# Nanobody design against a Flavobacterium nuclear transport factor 2 family protein

Target, a nuclear transport factor 2 family protein from Flavobacterium: MKNIIIVFVLLTSAISTAQDKYPQSQKELKEKIIALDSKAFEMYNTCNLEQFSTFFTEDLEFYHDKAGYSKGLDKLIESMRNYICNDLNKKVLRKPLTNTFKVYPLEGYGAILTGEHEFYMVENNSEKKTGTAKFTHVWLLIDGTWKMSRILSYDHKATE

Starting nanobody, numbered sequentially along the chain: QVQLQESGGGLVQAGGSLRLSCAASGRTNIILAMGWFRQAPGKEREFVTAITWPSGVTNYADSVKGRFTISRDNAKNTAYLQMNSLKPEDTAVYYCAGGGWFFLGNEDYYNYWGQGTQVTVSS

All structures and binding effects described here were predicted by computation, and none was measured.

## 1. I31M and F103W

The binder with I31M and F103W was predicted to match the starting design, which remained the template. In CDR1, Met31 kept isoleucine's backbone hydrogen bond to target Tyr83. In CDR3, Trp103 retained phenylalanine's contacts with target Phe119, Gly131 and His156 and also reached Thr132, Lys157 and Ala158. Binder Trp101 and Leu104 each lost a contact, which may have offset the larger ring's reach.

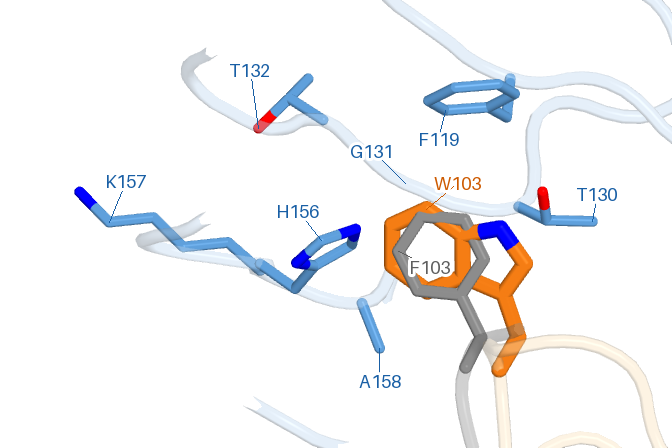
F103W, with the old side chain in gray, the new one in orange, and target residues including Phe119, His156 and Ala158 in blue. These views use one predicted model apiece and draw its polar contacts as dashes; the text follows the consensus of the predictions, so the two can differ.

## 2. L32D and N106L

Per the model, L32D with N106L probably enhanced recognition of the target, and this design became the template. Leu32 in CDR1 had rested against Ser79 and Tyr83 of a target helix. Aspartate stayed against Tyr83, bonded to it through the backbone, and added a salt bridge to Lys75 and a hydrogen bond to Ser79. In CDR3, Asn106 had grazed target Thr130, whereas leucine lay against Thr130 and Ala158. Either the polar pairing or the nonpolar contact could have helped.

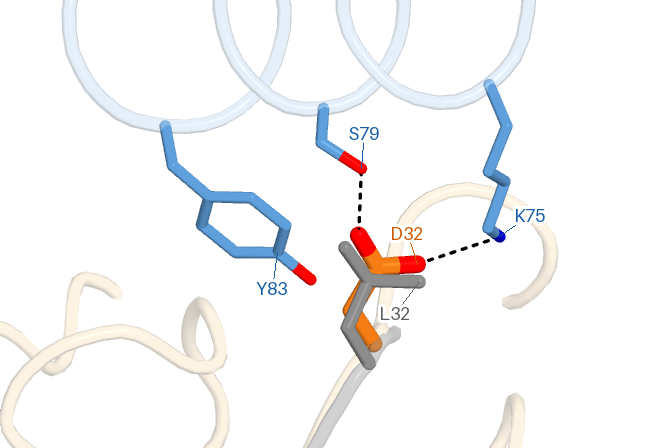
L32D beside target Lys75, Ser79 and Tyr83.

## 3. S55I and Y109H

Two replacements were made, S55I and Y109H, and the predicted outcome was a steep decline, so the template stood. The variant could not be placed reliably on the target. Ser55 in CDR2 had hydrogen-bonded to the backbone of target Tyr69, which isoleucine's side chain cannot do. Tyr109 in CDR3 had covered target Val92, Met121 and Thr130 and hydrogen-bonded to Thr130, a span that the shorter histidine may have been unable to match.

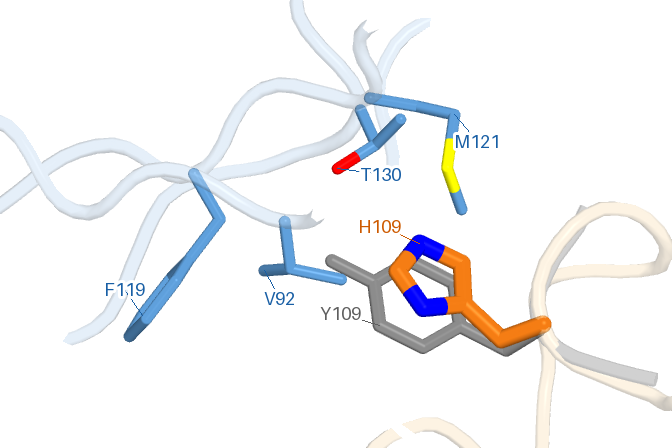
Y109H with target Val92, Phe119, Met121 and Thr130.

## 4. A33L and D108Q

The computed outcome of A33L with D108Q was a large loss of binding, and neither was kept. No dependable binding geometry emerged. Asp108 in CDR3 had formed a salt bridge with target Lys128 and a backbone hydrogen bond to Lys90. Neutral glutamine would give up the bridge, though it would also relieve repulsion from target Glu123. Ala33 in CDR1 had no stable target contact, but leucine there might have crowded the binder's own loops.

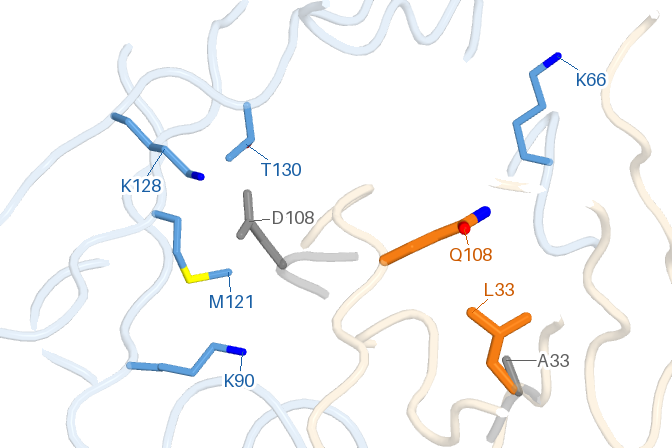
D108Q and A33L, overlaid on the template's pose, with target Lys90, Lys128 and Thr130.

## 5. L104V and N111Q

The binder carrying L104V and N111Q in CDR3 was expected to bind about as well as the template, which was retained. Leu104 had leaned on target Ala67, while the shorter valine only brushed Lys66. Asn111 had lightly touched target Tyr83, Asn86 and Lys90, and the longer glutamine settled against Tyr83 and hydrogen-bonded to its backbone. These effects may have cancelled, or both may have been small.

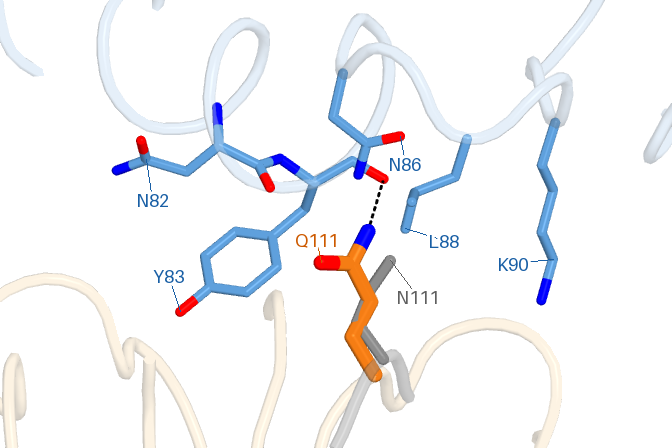
N111Q near target Tyr83, Asn86 and Lys90.

## 6. G98L and L106N

Per the model, G98L with L106N probably strengthened recognition greatly, and the variant became the template. Gly98 in CDR3 had made no lasting target contact, whereas leucine set a hydrophobic side chain against target Tyr83. Position 106 reverted to asparagine, trading contact with target Thr130 and Ala158 for a faint touch on Thr130.

CDR1 contacts also changed. Binder Ile30 gained target Glu78 and Tyr83, and Ile31 gained Ser70, but both lost their backbone bonds to Tyr83, and Asp32 lost its bond to Ser79. Better burial of the Tyr83 ring was a plausible explanation, although G98L was not tested alone.

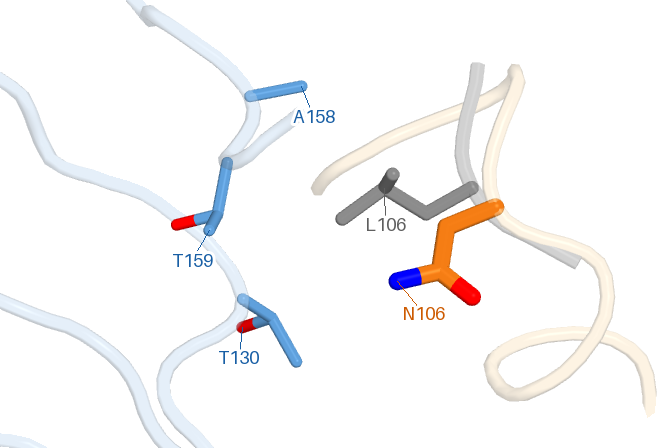
L106N beside target Thr130, Ala158 and Thr159.

## 7. G100L and N111D

CDR3 received G100L and N111D, and modelled binding declined sharply, leaving the template unchanged. The variant's position on the target was uncertain. Gly100 had just reached target Tyr83, and leucine may have been too bulky for that part of the loop. Asn111 had by now come to lie against Tyr83 and hydrogen-bond to its backbone. Aspartate lacks the amide donor shared by asparagine and the tolerated glutamine, so it could have forfeited that bond.

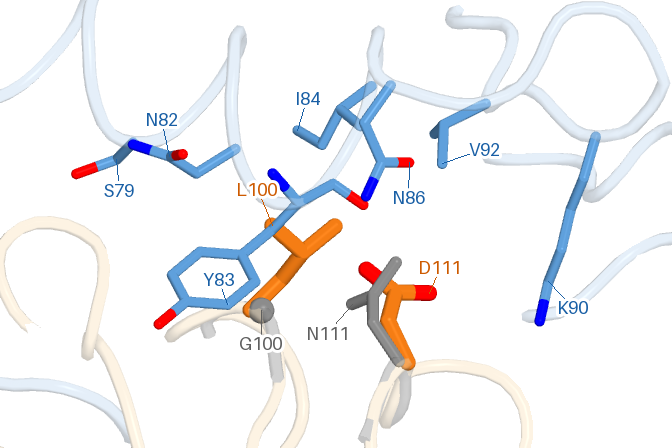
N111D and G100L, overlaid on the template's pose, around target Asn82, Tyr83 and Ile84.

## 8. T52V and V57S

The predicted outcome of T52V and V57S in CDR2 was a major loss of binding, and both were dropped. Val52 still touched target Ala67 but lacked the hydroxyl with which threonine had bonded to that residue's backbone. Val57 had also lain against Ala67, while serine only skimmed Lys66. Binder Ser55 moved its hydrogen bond from target Tyr69 to Ala67 and left Gly68, and Pro54 left target Ser70. The loop appeared to have loosened along this target strand.

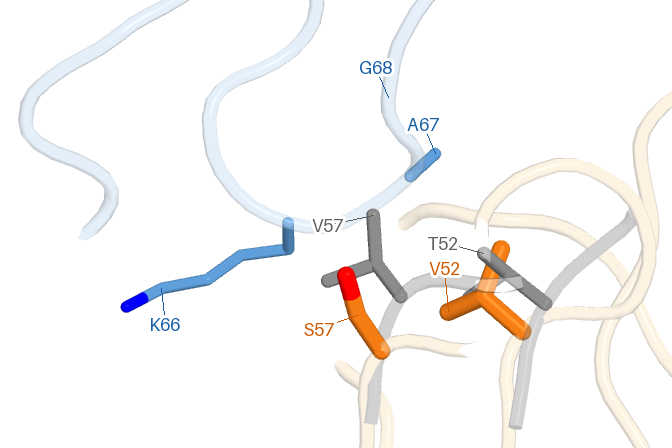
T52V and V57S along target Lys66, Ala67 and Gly68.

## 9. N106D and Y109R

The binder with N106D and Y109R was predicted to fall far short of the template and was set aside. Position 106 remained in marginal contact with target Thr130. Arg109 kept Met121 but lost tyrosine's contact with Val92 and Thr130, including the hydrogen bond. A flexible, charged side chain was probably a poor substitute for a ring on this largely nonpolar sheet surface. Binder Phe103 also left target Phe119, and Asn59 and Leu104 left Lys66.

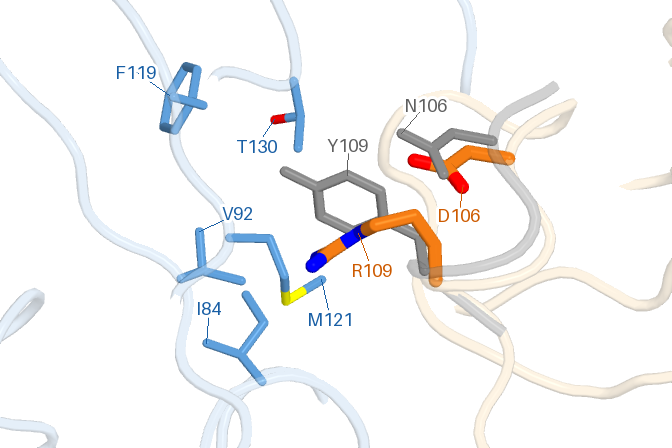
Y109R and N106D with target Val92, Met121 and Thr130.

## 10. G99N and Y109D

Per the model, G99N with Y109D probably impaired recognition severely, so the template stayed. No trustworthy complex was obtained. Aspartate at 109 would offer a short, charged group where tyrosine had covered target Val92 and Met121. Gly99 in CDR3 had been at the edge of target Tyr83, and adding a side chain may have disturbed the loop's shape.

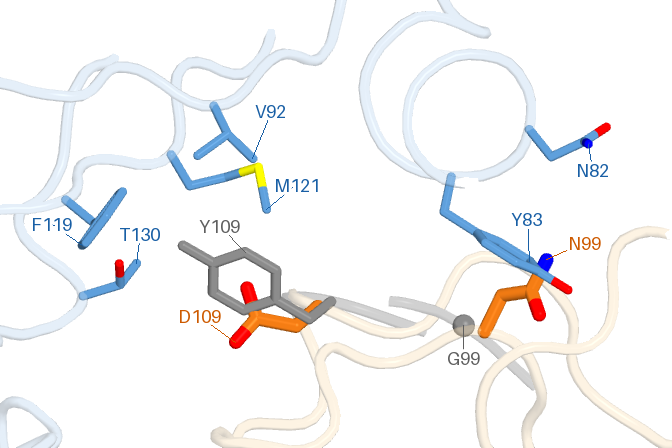
Y109D and G99N, overlaid on the template's pose, with target Tyr83, Val92, Met121 and Thr130.

## 11. S55T and G100S

The replacements S55T and G100S were introduced, and the computed result was a steep decline, so neither was carried forward. Thr55 kept contact with target Gly68 and added Tyr69, but its hydrogen bond went to the backbone of Ala67 instead of Tyr69. Ser100 brushed target Ile84 as well as Tyr83, and binder Leu104 left Lys66. These modest shifts did not explain so large a drop. Together with steps 3 and 7, they suggested intolerance of branching at 55, of a side chain at 100, or both.

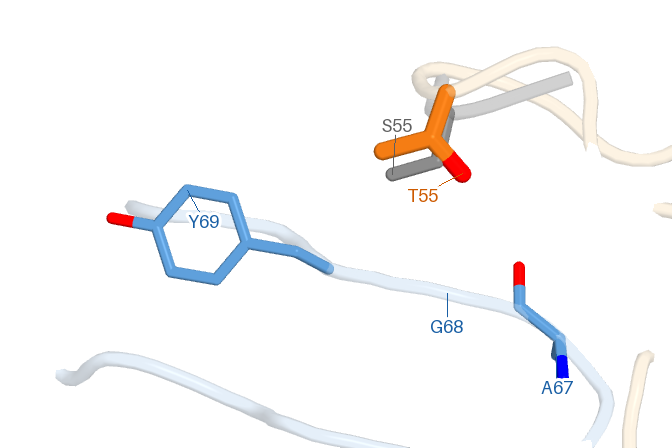
S55T against target Ala67, Gly68 and Tyr69.

## 12. N29H and I30L

The expected outcome of N29H and I30L in CDR1 was no real change in binding, and the template was kept. His29, like asparagine, only grazed target Lys75. Leu30 reproduced isoleucine's contacts with target Glu78, Ser79, Asn82 and Tyr83, suggesting that either aliphatic shape suited this helix face. New contacts from binder Ile31 to target Ser79 and from Trp101 to Met80 brought no evident benefit.

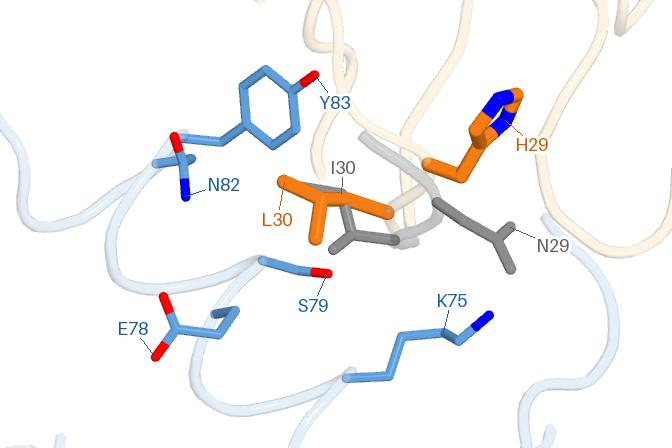
I30L and N29H beside target Lys75, Glu78, Ser79, Asn82 and Tyr83.

## 13. F103Y and Y109D

The binder with F103Y and Y109D was predicted to underperform the template and was not adopted. Tyr103 kept target His156 and Ala158 but lost phenylalanine's contacts with Phe119, Thr130 and Gly131. Asp109 held none of tyrosine's contacts, and binder Asp108 lost its backbone bond to target Lys90. Reduced coverage of the sheet was the likely cause. The decline was milder than in step 10, which shared Y109D, so the accompanying replacement seemed to matter too.

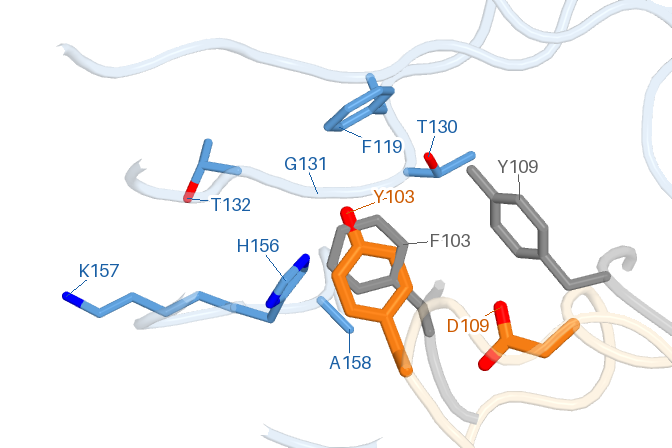
F103Y and Y109D with target Phe119, Thr130, His156 and Ala158.

## 14. T52Y and V57W

Per the model, T52Y with V57W probably weakened recognition greatly, and the template was retained. Tyr52 lay against target Lys66 and Ala67 but lost threonine's hydrogen bond to the Ala67 backbone. Trp57 contacted Lys66 instead of Ala67. CDR1 shifted too, with binder Ile31 leaving target Ser70 and Lys75. As in step 8, both the bond from 52 and the Ala67 contact from 57 were missing, suggesting that bulk could not replace a close fit.

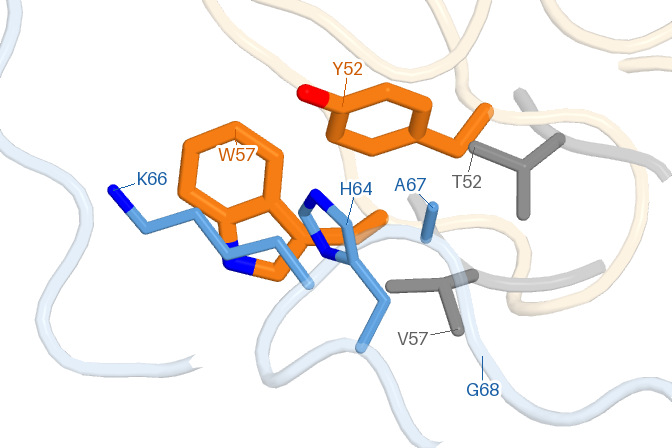
T52Y and V57W near target His64, Lys66, Ala67 and Gly68.

## 15. I30G and Y109T

The binder received I30G and Y109T, and predicted binding declined heavily, so both were discarded. Gly30 gave up isoleucine's contacts along the target helix and only brushed Lys75. Thr109 had just a faint contact with target Met121 in place of tyrosine's broad coverage. Binder Thr28 gained hydrogen bonds to target Glu78 and Asn82, and Tyr112 to Asn86, but these apparently could not make up for the lost nonpolar surface.

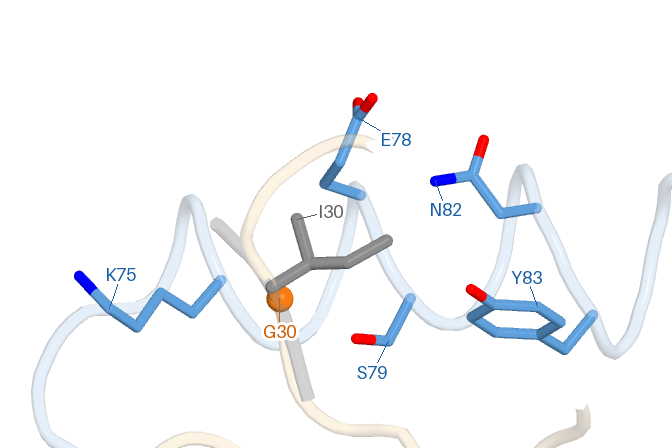
I30G beside target Lys75, Glu78, Ser79, Asn82 and Tyr83.

## The resulting design

The best design was the template from step 6, which differed from the start by L32D and G98L. It had a confidently modelled interface and was predicted to bind far better than the starting nanobody.

Final sequence: QVQLQESGGGLVQAGGSLRLSCAASGRTNIIDAMGWFRQAPGKEREFVTAITWPSGVTNYADSVKGRFTISRDNAKNTAYLQMNSLKPEDTAVYYCALGGWFFLGNEDYYNYWGQGTQVTVSS

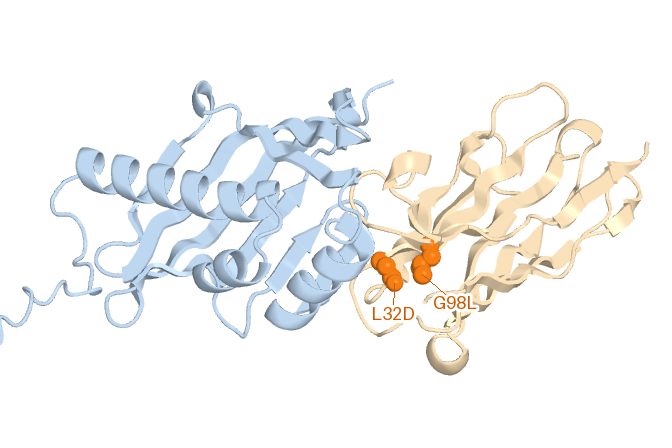
The whole final complex, with the target in pale blue, the binder in pale orange and the side chains that differ from the start as orange spheres.

## What this target wants from a binder

Because replacements came in pairs, preferences at individual positions were inferred. On the helix, the predictions favored surrounding target Tyr83 with leucine at binder position 98, isoleucine or leucine at 30, an amide at 111 and the existing Tyr112. Binder Asp32 hydrogen-bonded to Tyr83, although its earlier salt bridge to Lys75 was absent from the final model. Trp101, never varied, contacted target Phe62, His64, Ala67, Leu76 and Ser79.

On the sheet, they favored binder Tyr109 over target Val92, Met121 and Thr130, phenylalanine or tryptophan at 103, and Asp108 paired with target Lys128. Along target Lys66 to Tyr69, they favored compact binder residues: Thr52, Ser55 and Asn59 bonding to the backbone, with Val57 against Ala67.

The predictions argued against replacing binder Tyr109, since every variant that did so fared worse. They also discouraged removing the side chain at 30, enlarging Ala33, Gly99 or Gly100, branching at 55, and placing large aromatics at 52 and 57.